# Reading a nanobody's interface with a pilin assembly protein

The target, a bacterial pilin assembly protein: MNAKQFVENWVKLRSELLLSFMNAHEESEVAARIAALELTPKQHEQLRAILDSVLRDTMYTLLLGLDGAASIGGEQQTYTLHDESGNLISDCGELEAAAWEAFHGQDQAPEGD

The starting nanobody: QVQLQESGGGLVQAGGSLKLSCTASGLTFSKYSMGWFRQIARKKREFVASIWSLLGMTNYLDSVKGRFIISRDDAKNTLYLQMNSLKPEDTAVYYCAALEGPYGSSLDERYDYWGQGTQVTVSS

This is the structural model for those sequences.
């Protein structure tokens, strides 16, 4: 497993978690708390967008922390991450690059300010 | 027009200190994550340190961690790099770089704006 495939699995997990949180038939604490709000359809979609952004930003920051490109809890470390076959996933900024493409790569260059 | 201007480079003996500055104009400084990169002749540009707009989070190249301190003064639109315990291998041209948004990066291709560079030379 390389950095790109690893990050693609995180993208998949992001989508699965979001669907689970927003599904009133799920028995999770998050789904139950959202259902109890009795949101309008508009508010429900706004909350979905907020949670999607929270997941994106949290997962991106964590992936950078694993690559040593960010601090986690105020501490920056150089971690080594291997799959079960011994392949190095966190090789030399490749995890940071893959995370950027997967979580922010659909944002073209920053909008002109 | 966005412009970044480095200053504070020079010649220093090993074990010495220098403080680099980078003054920014033409941007809302607090919206930008900032970085320092360095380049030794005929080598790829190397990440040195970043300071994110998000939470002021700081990150360093392993070989400078504990010796270099990145900081920013948003009121002065200025980025700093305090370089202590300098070694001959720190000799390089140092570049200031700016990236709009909350996240900094160790990847030079992510940065939108660059300064012209300032030479740091550490003699043994």
């Amino acid at each position: 497993m390389n950095a790109k495939q690893f990050v693609e699995n995180w993208v998949k997990l992001r989508s699965e978690l979001l669907l689970s949180f927003m599904n009133a038939h799920e028995e999770s604490e998050v789904a139950a708390r959202i259902a109890a709000l009795e949101l309008t359809p508009k508010q429900h979609e706004q909350l979905r967008a907020i949670l999607d952004s929270v997941l994106r930003d949290t997962m991106y920051t964590l992936l950078l922390g694993l690559d040593g490109a960010a601090s986690i809890g105020g501490e920056q470390q150089t971690y080594t991450l291997h799959d079960e076959s011994g392949n190095l996933i966190s090789d030399c900024g490749e995890l940071e690059a893959a995370a950027w493409e997967a979580f922010h790569g659909q944002d073209q260059a920053p909008e002109g300010d | 027009q966005v412009q970044l201007q480095e200053s504070g480079g020079g010649l220093v003996q090993a074990g010495g200190s220098l403080k680099l500055s980078c003054t920014a104009s033409g941007l809302t400084f607090s919206k930008y994550s900032m970085g320092w990169f360095r380049q030794i002749a005929r080598k790829k540009r190397e990440f040195v340190a970043s300071i994110w707009s998000l939470l002021g989070m700081t990150n360093y190249l392993d070989s400078v961690k504990g010796r270099f301190i990145i900081s920013r003064d948003d009121a002065k639109n200025t980025l700093y790099l305090q370089m202590n315990s300098l070694k001959p291998e720190d000799t390089a041209v140092y570049y200031c770089a700016a990236l709009e948004g909350p996240y900094g990066s160790s990847l030079d291709e992510r940065y939108d704006y660059w300064g012209q560079g300032t030479q740091v030379t550490v003699s043994s």

The site spanned a helix bearing target D57, Y60, T61 and L64, loop residues G68–S71 and Q76–T78, and a second helix bearing E96, A97, W100 and H104. The nanobody's CDR3 faced the helices, while CDR2 and nearby framework residues mainly met the loop. Numbering is sequential along each chain, without an antibody scheme.

All complexes here were modeled, and all binding outcomes were predicted rather than measured. Each variant was compared with the parent, the best design up to that point.

## CDR3 around target E96 and D57

The mutation S106→T gave a predicted gain in affinity. Serine had hydrogen-bonded to target E96 through both backbone and side chain. Threonine kept those bonds and also packed against target A69 and E96, probably thanks to its extra methyl group. This variant became the parent.

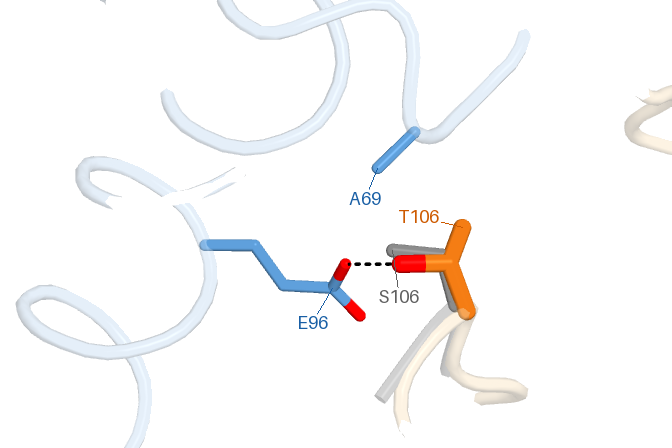
S106→T near target A69 and E96, with the old side chain gray, the new one orange and target residues blue. The close-ups each come from a single predicted structure, whose polar contacts are dashed; some don't hold up in repeat predictions, and the text doesn't count them.

G104→D was expected to reduce affinity. Glycine had only grazed target L64 and E96. Aspartate put a negative charge near E96, and binder S105 lost its hydrogen bond to that residue, which suggested repulsion.

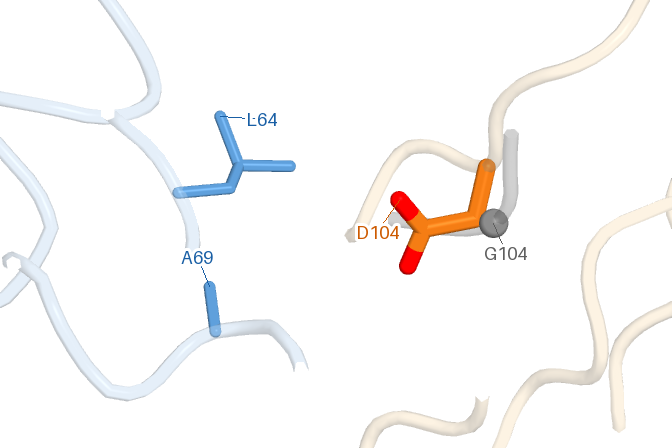
G104→D with target L64 and A69.

Combining P102→K with L107→R left predicted binding about the same. Lysine formed a salt bridge with target D57, where proline had made no lasting contact, and arginine lay against target E96 and A97 as leucine had. The new charge pair brought no net benefit, and the parent stayed.

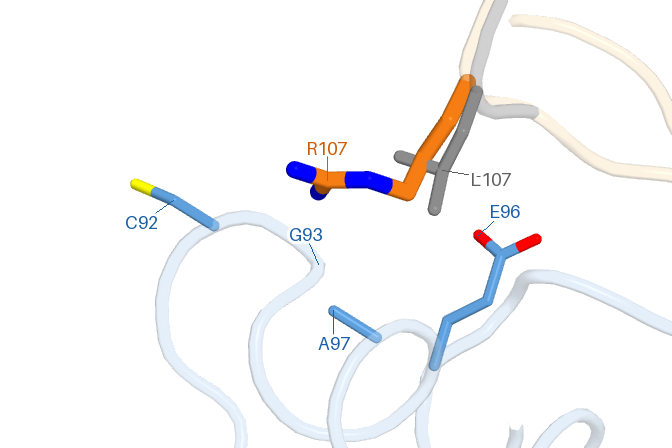
L107→R with target C92, G93, E96 and A97.

## The CDR2 edge and the CDR3 contact with target W100

With L54→V, predicted affinity was essentially unchanged. Leucine had just brushed target T61, and the shorter valine made no steady contact, so there seemed to be little to lose. It was not kept.

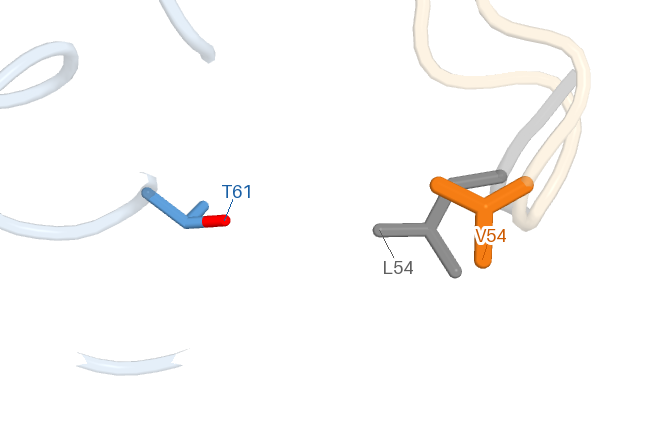
L54→V beside target T61.

The R110→Q variant was predicted to bind worse. Both side chains rested on target W100. Arginine's flat, positive guanidinium group may have suited the indole ring better than a neutral amide did, though the contacts alone did not explain the loss.

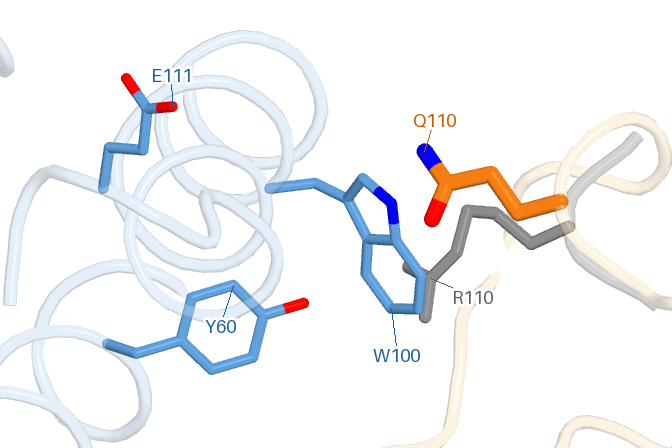
R110→Q with target Y60, W100 and E111.

Y103→H, G104→Y and R110→S together produced a large predicted loss. In the parent, Y103 had hydrogen-bonded to target D57 and nestled against D57, Y60 and H104. The variant could not be placed reliably on the target. Crowding where glycine had been was one possibility, but no single mutation could be blamed.

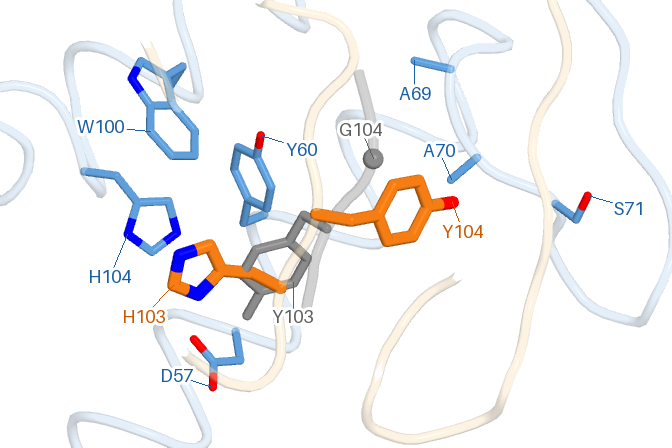
Y103→H and G104→Y with target D57, Y60, W100, H104 and loop residues A69–S71.

L54→T, T106→W and R110→L were expected to reduce affinity sharply. No trustworthy binding arrangement emerged. Tryptophan lacked the hydroxyl that threonine had offered target E96, and leucine removed the charge beside target W100, but their separate effects were unknown.

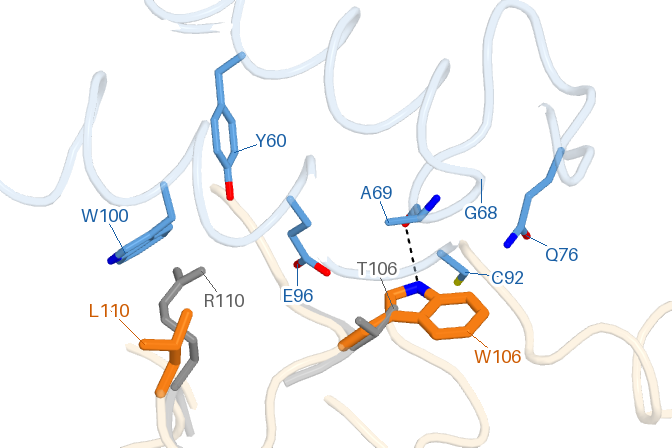
T106→W and R110→L with nearby target residues, including A69, E96 and W100.

## CDR3 along the two helices

The pair Y103→W and L107→F was expected to enhance affinity. Tryptophan kept tyrosine's packing against target D57, Y60 and H104, while hydrogen-bonding to T61 instead of D57. Phenylalanine preserved leucine's contacts with target E96 and A97 and also reached G93. Either larger side chain might have covered the surface better. Both passed into the new parent.

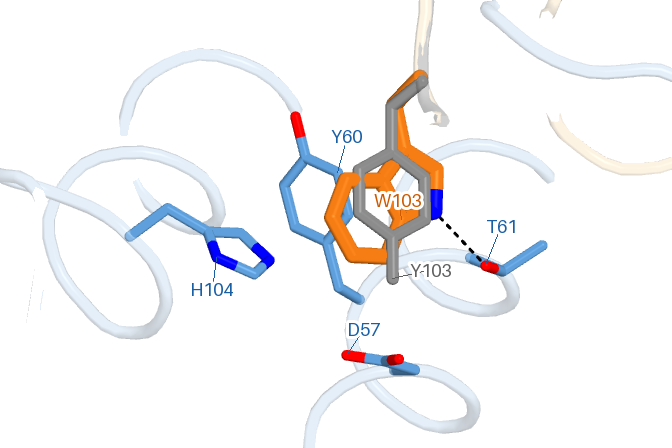
Y103→W with target D57, Y60, T61 and H104.

A large predicted loss followed T106→S, F107→K and R110→M. Serine kept the hydrogen bonds to target E96 but gave up threonine's packing. Lysine only skimmed target C92, G93 and E96, leaving the patch that phenylalanine had covered, while methionine still lay on target W100. Thinner packing plausibly contributed, although the mutations were not separated.

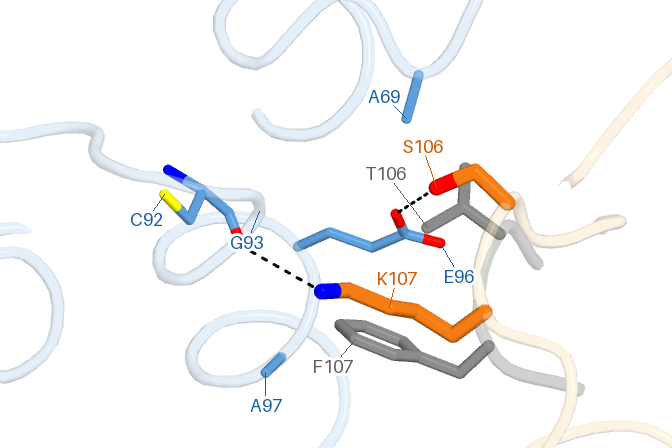
F107→K and T106→S with target A69, C92, G93, E96 and A97.

## CDR2 and CDR3 across the loop and helices

L54→S was predicted to weaken binding. Serine lost leucine's faint touch on target T61, and binder W103 lost its hydrogen bond to T61. Since valine had been tolerated without a steady contact, a nonpolar side chain here may have helped shape CDR2.

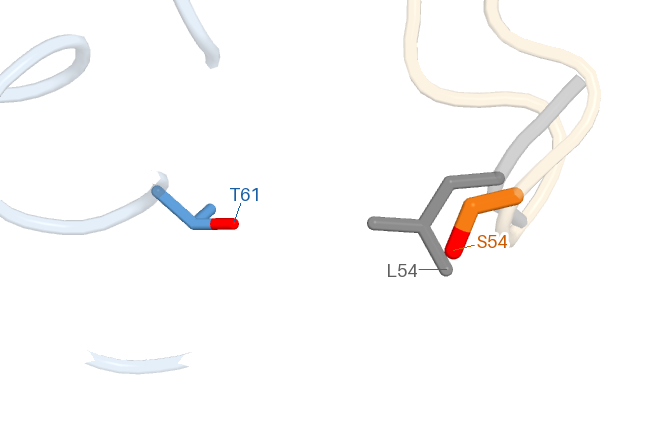
L54→S beside target T61.

The variant carrying N59→Y, G104→S and R110→E was predicted to bind far worse. Asparagine had hydrogen-bonded to target Q76 and the backbone of A69, and packed against A69 and A70. The new complex was too uncertain to interpret. A bulky ring at the loop, a side chain replacing glycine and a reversed charge beside target W100 were all possible causes.

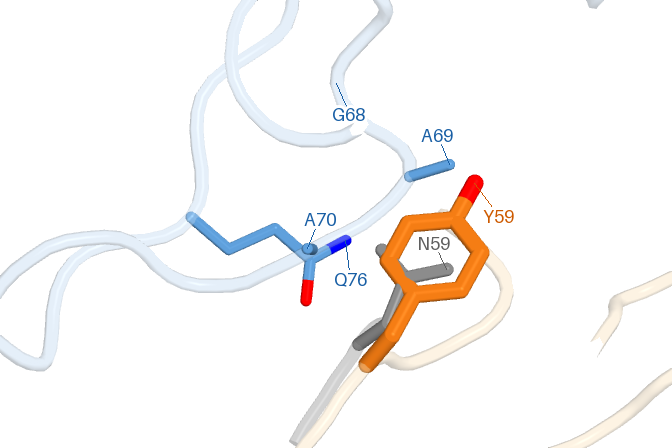
N59→Y with target G68, A69, A70 and Q76.

F107→Y with R110→P gave a predicted loss. Tyrosine retained packing on target E96 and A97 and added a hydrogen bond to the backbone of G93. Proline, however, no longer held contact with target W100, and binder N59 lost its bonds to A69 and Q76 while gaining one to S71. Uncovering W100 may have outweighed tyrosine's new bond.

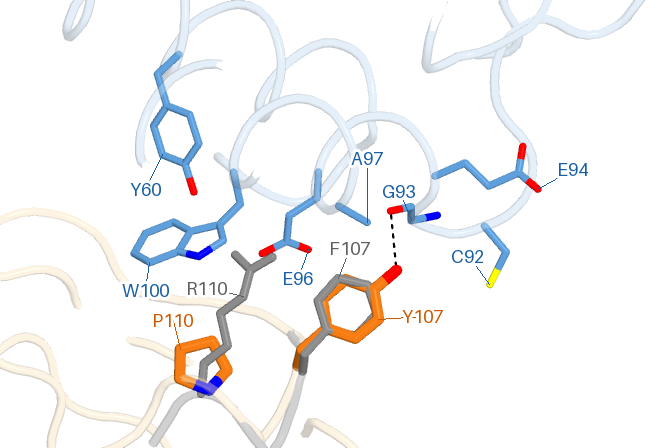
F107→Y and R110→P with nearby target residues, including G93, E96, A97 and W100.

W103→H, T106→S and R110→H made little difference to predicted affinity. H103 kept tryptophan's packing partners and hydrogen-bonded to target H104 instead of T61. H110 lay against target W100 and added a hydrogen bond to it, while serine again shed the packing on target E96. Gains and losses may have canceled, and the parent was retained.

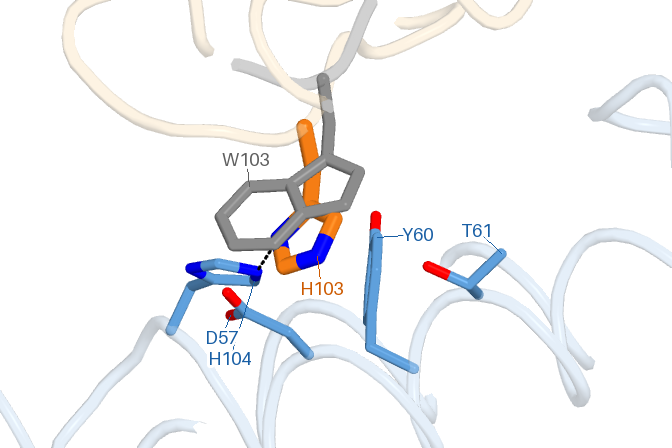
W103→H with target D57, Y60, T61 and H104.

For N59→R, G104→N and F107→H, the prediction was a steep drop in affinity. Arginine traded asparagine's hydrogen bonds for one to the backbone of target G68. N104 gained a backbone hydrogen bond to target Y60, but H107 scarcely reached target E96, and binder W103 lost contacts with D57 and T61. The new bonds apparently could not offset these scattered losses.

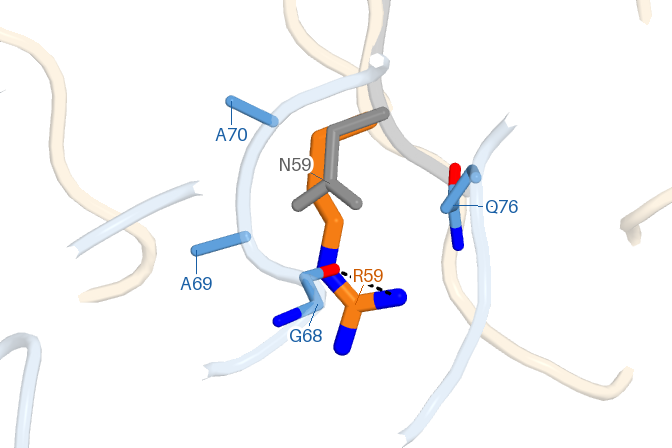
N59→R with target G68, A69, A70 and Q76.

## CDR2 at the target loop, with its CDR3 neighbors

M57→I had no clear effect on predicted binding. Methionine had lightly touched target T61, A70, S71 and I72, whereas isoleucine settled against A70. Contacts elsewhere came and went, and the mutation was not carried forward.

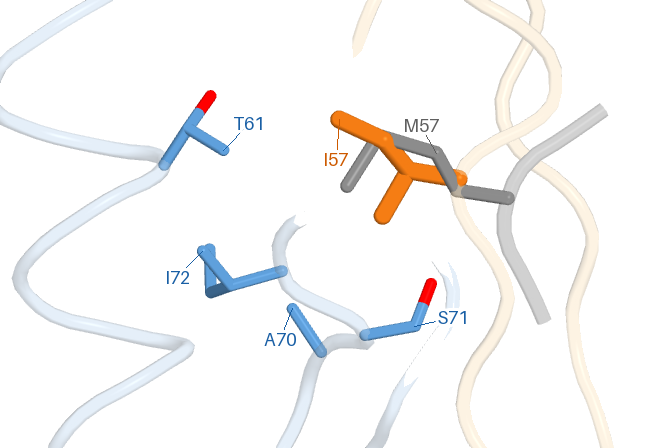
M57→I with target T61, A70, S71 and I72.

With M57→N, W103→H and R110→H, the nanobody was predicted to bind better. In place of methionine's loose contacts, asparagine packed against target S71 and hydrogen-bonded to its backbone, a natural match for an exposed loop. H103 kept tryptophan's packing but bonded to target D57 and H104 instead of T61, and H110 stayed on target W100.

Both histidines had appeared in the earlier neutral variant, which had M57 and S106. The advantage over that variant therefore pointed to N57, the retained T106, or both. This design became the parent.

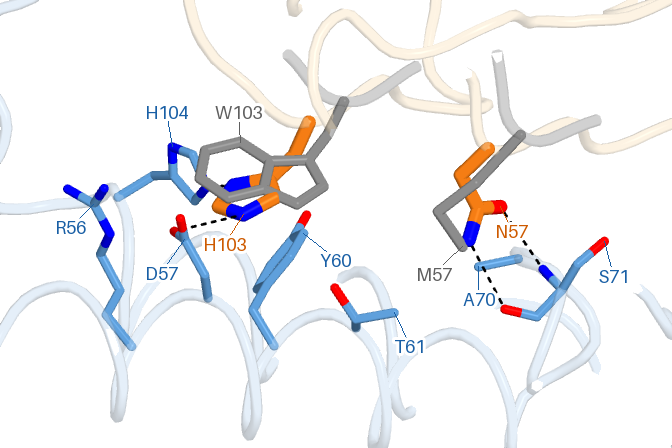
W103→H and M57→N with nearby target residues, including D57, Y60, S71 and H104.

N59→E was expected to reduce affinity greatly. Glutamate still touched target A69 but lost the hydrogen bonds to its backbone and to Q76. Unlike asparagine's amide, a carboxylate cannot donate a hydrogen bond, and this one sat near the negative target E96. Both features probably hurt, and the parent stood.

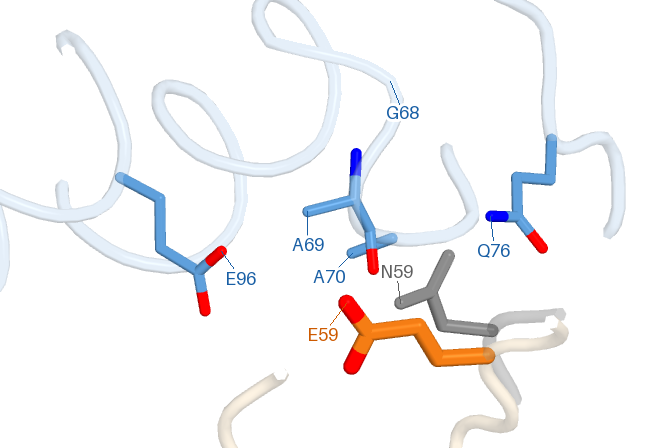
N59→E with target G68, A69, A70, Q76 and E96.

## The assembled interface

The best design overall carried M57→N, Y103→H, S106→T, L107→F and R110→H. It was predicted to bind far better than the starting nanobody, with moderate confidence in the modeled interface.

Its sequence: QVQLQESGGGLVQAGGSLKLSCTASGLTFSKYSMGWFRQIARKKREFVASIWSLLGNTNYLDSVKGRFIISRDDAKNTLYLQMNSLKPEDTAVYYCAALEGPHGSTFDEHYDYWGQGTQVTVSS

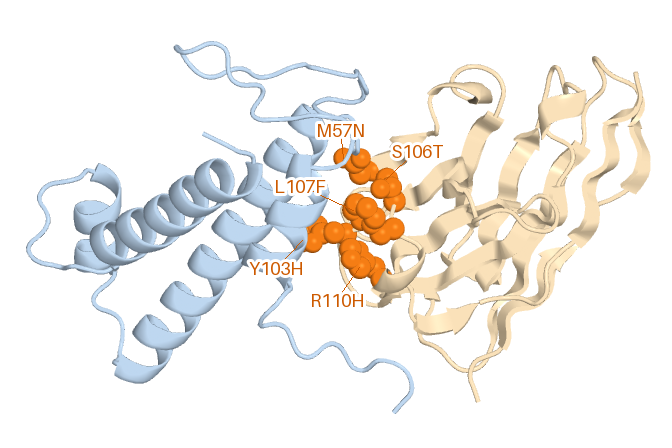
The whole final complex, with the target pale blue, the binder pale orange and side chains that differ from the start as orange spheres.

At the target loop, the predictions favored small amides at binder positions 57 and 59, able to bond to the backbone and, from 59, to target Q76. Binder W52 packed between the loop and the first helix, while binder T58, Y60 and K65 supplied hydrogen bonds to target S71 and Q76. None of those residues was varied.

Along the helices, the predictions favored a hydrogen-bonding ring at binder 103 against target D57, Y60 and H104, and threonine at binder 106 for target E96. The best design paired these with phenylalanine at 107 over target E96 and A97, and histidine at 110 on target W100, where arginine also served. The choices at 57, 103, 107 and 110 were supported only in combination.

The predictions argued against acidic side chains near target E96, whether at binder 59 or 104, and against serine at 54 or glutamine at 110. Every variant that replaced binder N59 or G104 was predicted to bind worse, though most carried other mutations too.